Mutating a minibinder against precorrin-3B C17-methyltransferase

The target is a bacterial precorrin-3B C17-methyltransferase, possibly just one domain of it: MEIEVVPGITAASGGAAVLGAPLMHDFAVISLSDLLTPWETIEKRLECAAQADFVICLYNPSSRKRADYLHRACEQILKYRSPENVCGIVRNIGRDGESARILSLGELKNTAVDMFSTVFIGNSKTMELGGKMVTPRGYKDV

The starting binder has 66 residues: RKIRLVYNPVPHVTPGEIQAQLDRVVNRYKRNGGGSISVPIFLAPEVLDDFLRALRARAEAWERQQ

Structure prediction before any mutation:
């Protein structure tokens, strides 16, 4: 008997598909887990991504030991982004209980999430269109 | 004779979810009479090797008892 492992979809790609098309521009995937990475380093990554106008995908937005890290991350991002910035939360990507919610960064700051959640924070061009979270690529005419 | 795993990396998975997925793959293999199957899995990267070892052990143990 042979076992073959073939590629599937990351949580970032899978969650993006549920929300619409939030990752159609430059994006950063940042884990909020401070198990092996000091919070100071995570904070710097958040600041750099926010200043550079990246779409930000957050892994591990909540943990059993630290439930406030999403709030703290949003506080850092709000130093550079509007509270009206379009964001999304996807829970249980590809599993039973899959759900999604589109909300503002200001609302996201005070939203409870769990360890099965993946969070998306749009860039300055990200919009909600027809119940979908969309980040345009910014293509211009020739 | 092949178990194909469509691997979808996730940032977090509980021990209960790991076990449930292992059981699902093994049960599908048994239901298919040990014929080739293709099953999606959702695992954190750090647990993949242990999952593969456990899957091989259970599938081969079942084959020996047929």
């Amino acid at each position: 008997m042979e076992i073959e492992v073939v590629p599937g979809i990351t949580a970032a790609s899978g969650g993006a598909a549920v929300l619409g098309a939030p990752l159609m521009h430059d994006f950063a995937v940042i884990s909020l887990s401070d198990l092996l990475t000091p919070w100071e380093t995570i904070e710097k990554r958040l600041e750099c991504a926010a200043q550079a106008d990246f779409v930000i995908c957050l892994y591990n937005p909540s943990s059993r030991k630290r439930a406030d890290y999403l709030h703290r991350a949003c506080e850092q991002i709000l130093k550079y982004r509007s509270p009206e910035n379009v964001c999304g939360i996807v829970r249980n990507i590809g599993r039973d209980g899959e759900s999604a919610r589109i909300l503002s960064l200001g609302e996201l700051k005070n939203t409870a999430v769990d360890m099965f959640s993946t969070v998306f924070i749009g860039n300055s061009k990200t919009m909600e269109l027809g119940g979908k979270m969309v980040t345009p690529r910014g293509y211009k005419d020739v | 004779r092949k178990i194909r795993l469509v691997y979808n990396p996730v940032p977090h998975v509980t021990p209960g979810e790991i076990q449930a997925q292992l059981d699902r793959v093994v049960n599908r293999y048994k239901r298919n009479g040990g014929g080739s199957i293709s099953v999606p899995i959702f695992l954190a990267p750090e647990v993949l090797d242990d999952f593969l070892r456990a899957l091989r052990a259970r599938a081969e143990a079942w084959e020996r008892q047929q």

The site centres on the target's N-terminal strand, which pairs with the binder's first strand through backbone hydrogen bonds. The binder's second helix covers target Met1, Ile3 and Val5, while other parts of the binder reach target Gly94, Arg95, Met115 and Phe116. All structures and binding changes here are computed predictions, not laboratory observations. Each variant is compared with the reference, the best design up to that point.

Variant 1. Do R1Q and A59L make the binder bind the target better? Result: Yes, predicted binding goes up. At the binder's tip, Gln1 keeps the backbone hydrogen bond that Arg1 makes to target Glu2. In the second helix, Ala59 only grazes target Met1, whereas the larger Leu59 rests against it. Binder Ile3 also gains contact with target Ile3, while binder Arg56 stops packing against Met1. Better hydrophobic cover may help, but neither mutation is tested alone. Both are carried into the new reference.

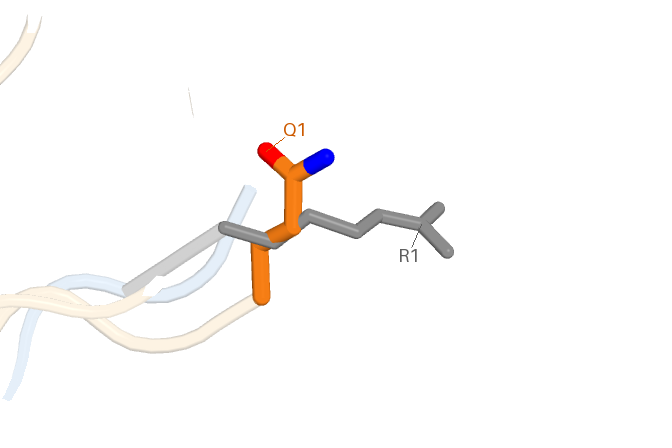
R1Q, with the old side chain in gray and the new in orange; target residues, blue in these close-ups, are too distant to appear here. Each close-up shows one of several predicted models, with close polar atoms joined by dashes; only those that persist from model to model count as bonds in the text.

Variant 2. How do Y7T and E63Q affect recognition of the target? Result: Predicted recognition suffers badly. Binder Tyr7, in the first strand, lies against target Val5 and makes backbone hydrogen bonds to target Val6 and Gly8. Binder Glu63, in the second helix, only brushes target Met1. The model cannot place this variant reliably, so its contacts are unknown and the loss cannot be assigned to either mutation. The reference stays.

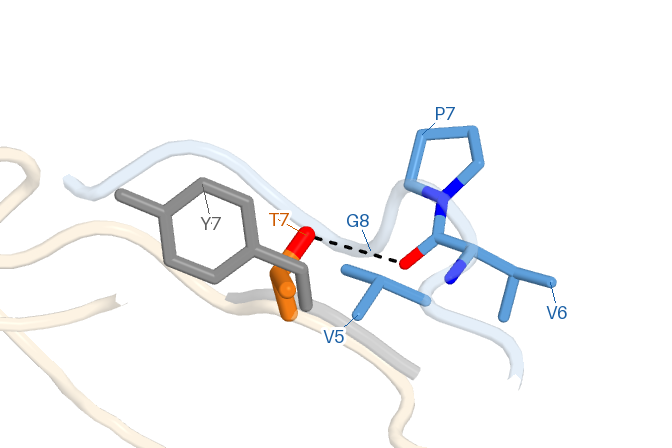
Y7T beside target Val5, Val6, Pro7 and Gly8.

Variant 3. Is it true that K2L and R56Q leave binding unaffected? Result: No, binding is predicted to drop. Binder Lys2, in the first strand, forms a salt bridge with target Glu4, and Arg56, in the second helix, leans on target Ile3. Leucine cannot form that bridge, and glutamine is shorter than arginine and uncharged. Either could matter, but no dependable bound structure emerges, and both are dropped.

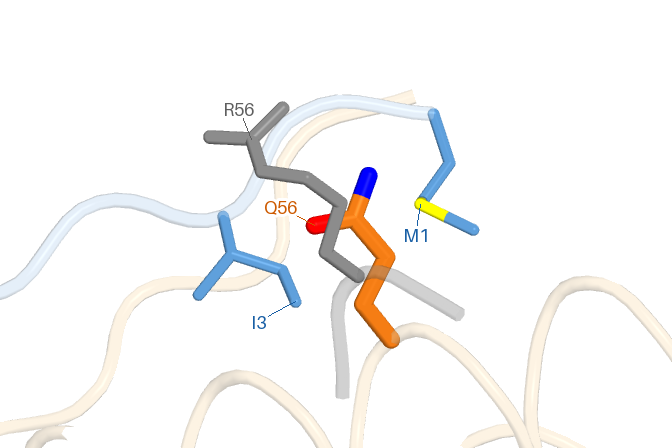
R56Q near target Met1 and Ile3.

Variant 4. Do L55I and E63D, both in the second helix, damage the interface? Result: Yes, modelled binding likely suffers. Binder Leu55 sits against target Ile3, while Glu63 is at the fringe of target Met1. Isoleucine branches closer to the backbone than leucine, and both it and aspartate suit helices less well than the residues they replace. That is only a possible cause, since the variant's placement is uncertain. The reference is unchanged.

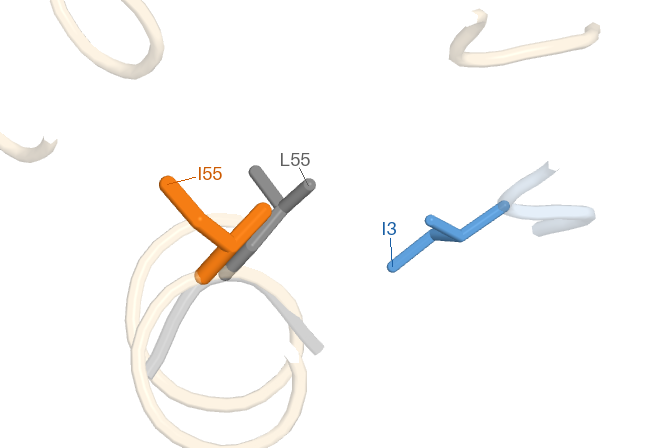
L55I next to target Ile3.

Variant 5. Does R56Y improve binding? Result: No, the variant is predicted to bind far worse. Binder Arg56 meets target Ile3 with a long, flexible side chain ending in a positive charge. A rigid, neutral ring may be unable to do the same job, although there is no trustworthy complex to inspect. As a lone mutation, this does show that position 56 is sensitive. Arginine stays.

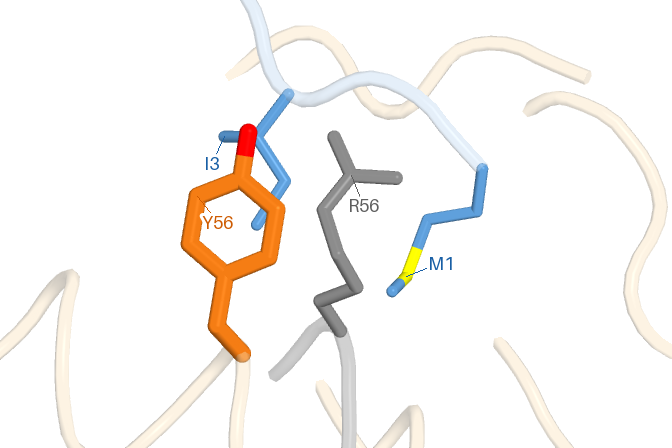
R56Y alongside target Met1 and Ile3.

Variant 6. What does R56M do to recognition? Result: Recognition suffers in the model, though less than with tyrosine. Methionine is flexible and hydrophobic, so it might replace the stem of binder Arg56 against target Ile3, yet the variant finds no convincing position. Every replacement tried here lacks arginine's charged, hydrogen-bonding tip, which suggests that hydrophobic contact alone is not enough. The reference stands.

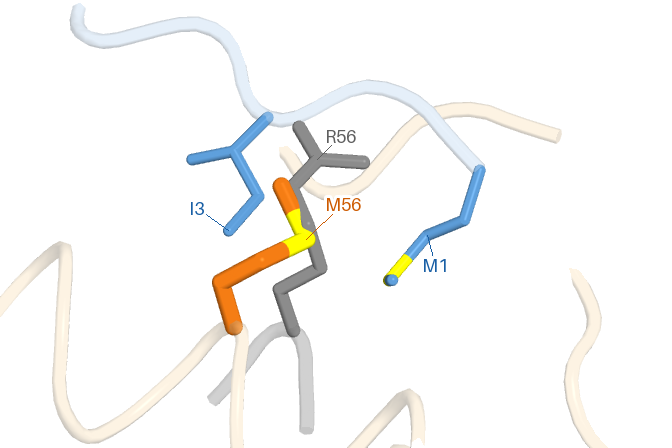
R56M with target Met1 and Ile3.

Variant 7. Would binding be untouched by E17L and E60D? Result: No, computed binding falls. Binder Glu17, in the first helix, forms a salt bridge with target Arg95, and Glu60, in the second, lightly touches target Met1. Leucine offers Arg95 no opposite charge, a plausible cause of the loss. However, the variant has no reliable bound structure and the shortening at position 60 may contribute. Neither is kept.

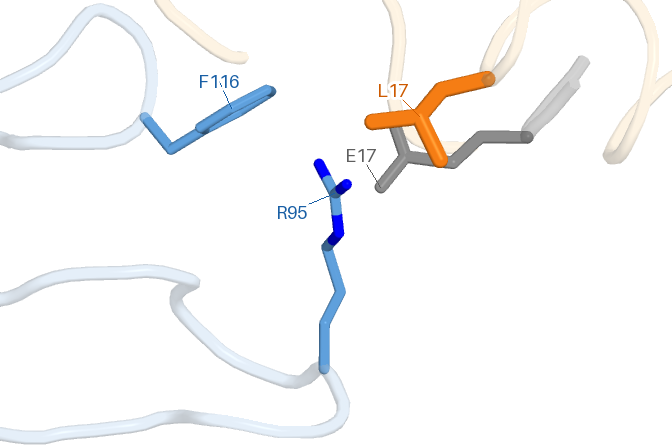
E17L near target Arg95 and Phe116.

Variant 8. Does L5H harm the interface? Result: Yes, predicted binding suffers severely. Binder Leu5 lies in the middle of the paired strand, with its backbone hydrogen-bonded to target Glu4 and Val6 and its side chain against target Ile3. The model cannot settle on a complex for His5. A polar ring probably fits poorly on this hydrophobic face and may disturb the pairing. Leucine remains.

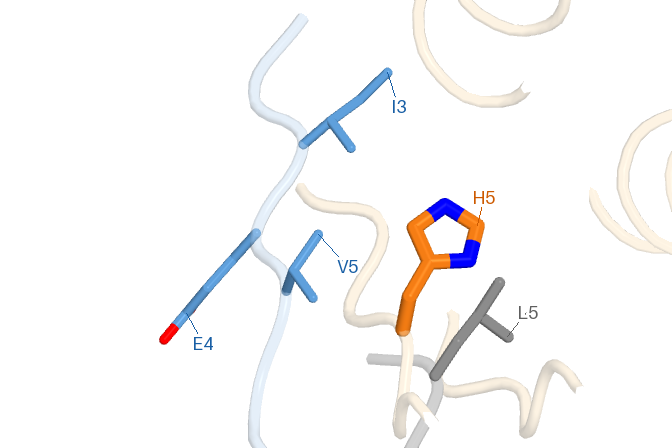
L5H opposite target Ile3, Glu4 and Val5.

Variant 9. Does P11Y strengthen binding? Result: No, predicted binding is worse. Binder Pro11, in the loop after the first strand, nestles against target Ala11 and Tyr59. Proline is compact and restrains the backbone, so tyrosine could crowd the site or loosen the loop. The variant's placement is too uncertain to tell which, and it is set aside.

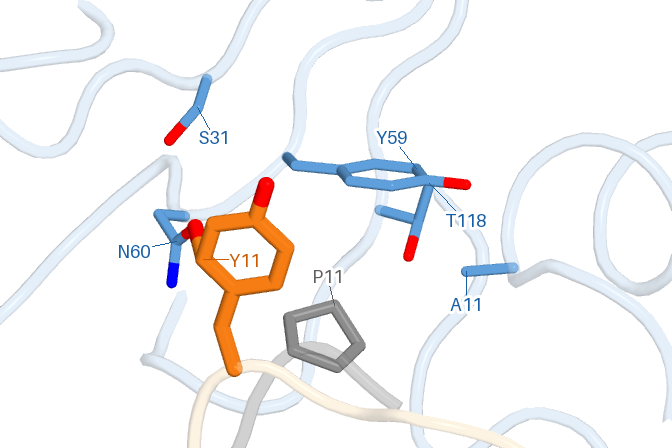
P11Y among target Ala11, Ser31, Tyr59, Asn60 and Thr118.

Variant 10. How does F42L change recognition? Result: Predicted recognition improves greatly. In the binder's second strand, Phe42 contacts target Gly94, whereas Leu42 contacts both Gly94 and Arg95. Elsewhere, binder Pro9 gains packing against target Thr10 and a backbone hydrogen bond with target Ala11, while binder Asn8 loses its packing on target Gly8. The smaller side chain may let the binder settle closer and extend the strand pairing. This mutation earns the credit alone and joins the reference.

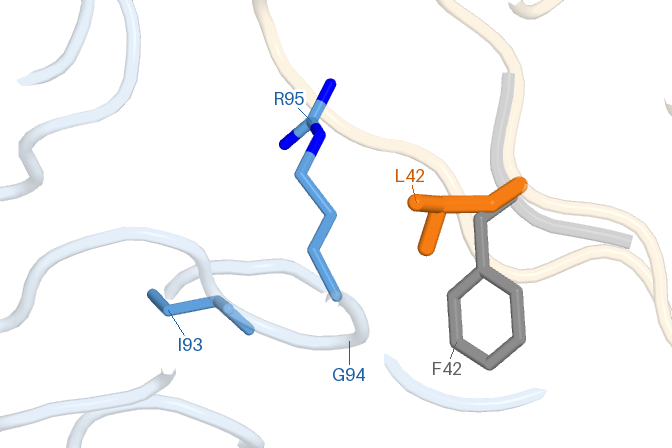
F42L beside target Ile93, Gly94 and Arg95.

Variant 11. Is it true that I3H and P11F make no difference to binding? Result: No, binding is expected to fall sharply. Binder Ile3 packs against target Met1 and Ile3 while its backbone pairs with target Glu2 and Glu4. Binder Pro11 still meets target Ala11 and Tyr59. The variant, which cannot be placed with confidence, puts a polar ring on the hydrophobic face and another aromatic at position 11. Both are plausible liabilities, and neither is carried forward.

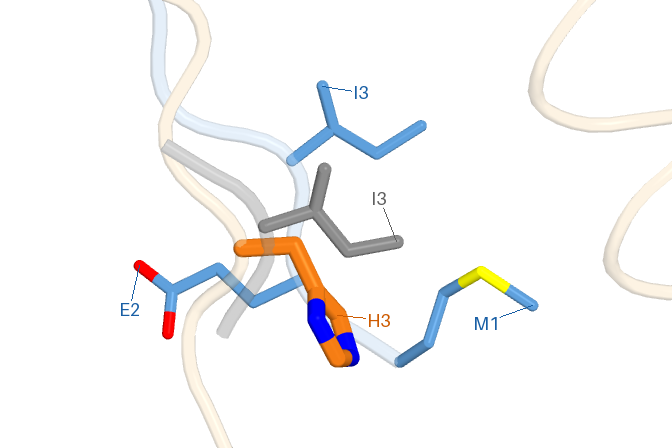
I3H near target Met1, Glu2 and Ile3, with the variant laid onto the earlier design's pose.

Variant 12. Do Y7Q and E60L damage the interface? Result: No, predicted binding likely holds at about the same level. Binder Gln7 gives up tyrosine's contact with target Val5 but keeps the backbone bonds to target Val6 and Gly8. Binder Leu60 packs against target Met1, as Glu60 does in the reference. Unless the mutations offset each other, the tyrosine ring is dispensable, so its removal alone is unlikely to explain variant 2. With no gain, the reference stays.

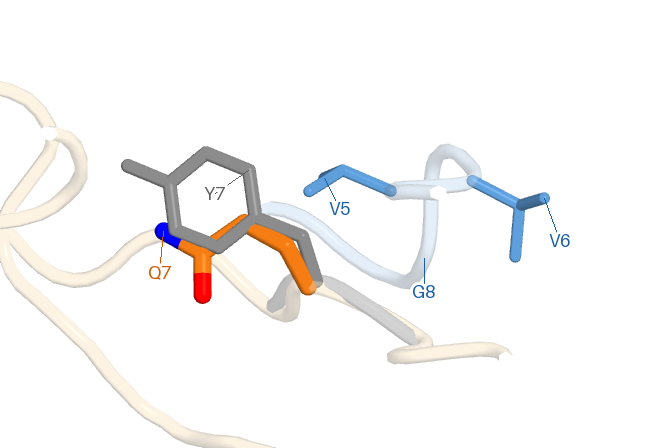
Y7Q facing target Val5, Val6 and Gly8.

Variant 13. Do N8D and T14S give better binding? Result: No, modelled binding is much worse. Binder Asn8, late in the first strand, hydrogen-bonds to the backbone of target Ile9, and Thr14, in the following loop, touches target Phe116. Aspartate lacks asparagine's hydrogen-bond donor and adds a charge, while serine lacks threonine's methyl group. Either loss could be responsible, and no reliable complex is available to consult. Both are discarded.

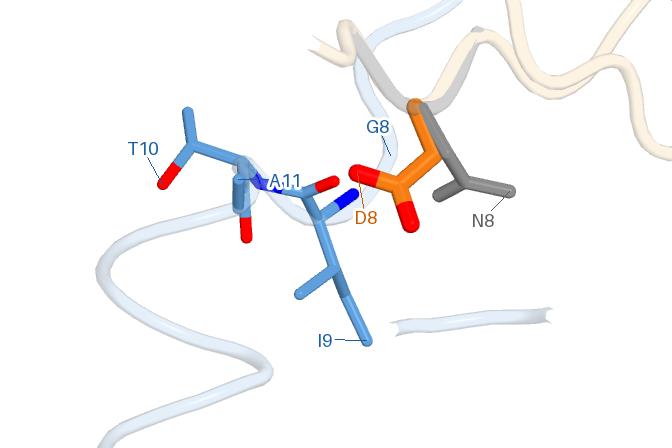
N8D by target Gly8, Ile9, Thr10 and Ala11, with the variant superposed on the earlier design's pose.

Variant 14. What is the effect of Y7H and L59A on recognition? Result: Computed recognition improves. Binder His7 keeps the backbone bonds to target Val6 and Gly8 but loses the contact with target Val5. Restoring Ala59 leaves only a glancing touch on target Met1. Binder Asn8 gains packing against target Ile9, while binder Ile3 loses its contact with target Ile3. These contacts do not clearly explain the gain, and neither mutation is isolated, though Leu59 is evidently not essential. Both enter the reference.

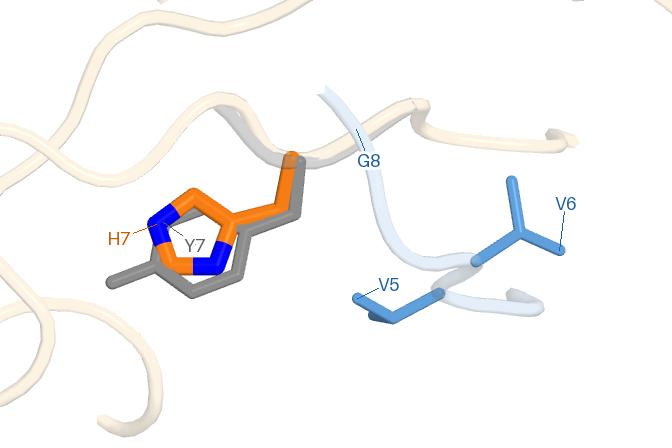
Y7H next to target Val5, Val6 and Gly8.

Variant 15. Would V13Y leave binding as it is? Result: No, predicted binding drops steeply. Binder Val13, in the loop, only skims target Arg95. Tyr13 skims both Arg95 and target Met115, and binder His12 gains a hydrogen bond to the Met115 backbone. The contacts do not account for the loss, although the bulky ring might strain the loop. Valine is retained.

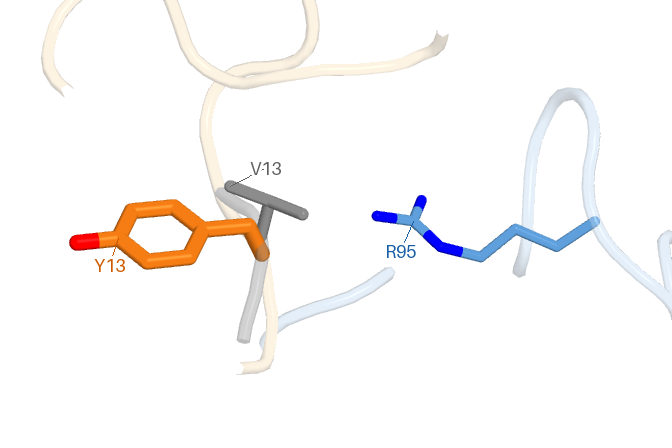
V13Y near target Arg95.

Variant 16. Do R4K and L52R hurt the interface? Result: Yes, binding likely suffers in the model. In the first strand, binder Lys4 keeps arginine's contact with target Val6 but loses its salt bridge to target Glu4. In the second helix, Arg52 touches target Val5 as Leu52 does, and binder Leu5 and Leu48 gain contact with that valine. The lost bridge or the new charge on a hydrophobic face may outweigh the added packing. The reference is kept.

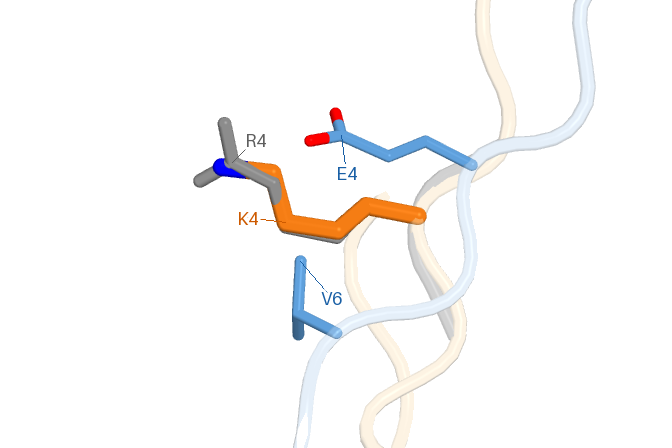
R4K with target Glu4 and Val6.

The best design overall is variant 14, which differs from the start by R1Q, Y7H and F42L. Its interface is modelled with confidence, and it is predicted to bind far better than the starting binder: QKIRLVHNPVPHVTPGEIQAQLDRVVNRYKRNGGGSISVPILLAPEVLDDFLRALRARAEAWERQQ

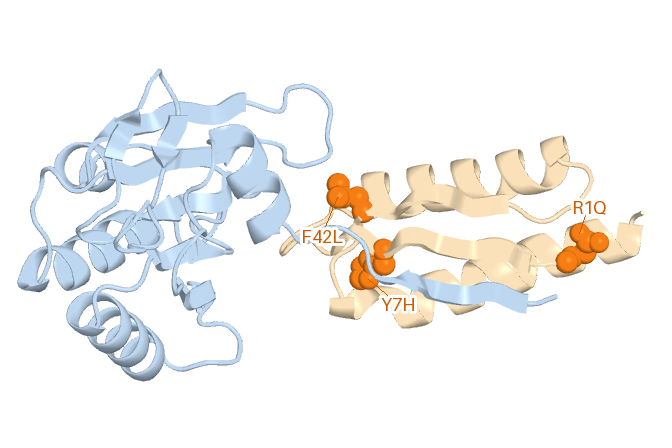
The final complex, with the target in pale blue, the binder in pale orange and the side chains that differ from the start as orange spheres.

The predictions favor a binder whose first strand pairs with the target backbone from Glu2 to Ala11. Over target Met1, Ile3 and Val5, they favor aliphatic side chains: binder Ile3, Leu5, Leu52 and Leu55, with Arg56 adding both packing and a hydrogen bond to the Met1 backbone. Opposite charges suit the flanks, with binder Lys2 and Arg4 at target Glu4 and binder Glu17 at target Arg95. Of all these, only positions 5 and 56 are tested singly.

The clearest predicted gain comes from leucine rather than phenylalanine at binder position 42, against target Gly94 and Arg95. The favored design also keeps Asn8 bonded to the backbone of target Ile9, a compact Pro11 against target Ala11 and Tyr59, and His12 and Thr14 against target Phe116. Binder position 7 can accept histidine or glutamine with its backbone bonds intact. The predictions advise against polar rings on the strand's hydrophobic face, aromatics at positions 11 and 13, and replacing Arg56, and more tentatively against giving up the salt bridges.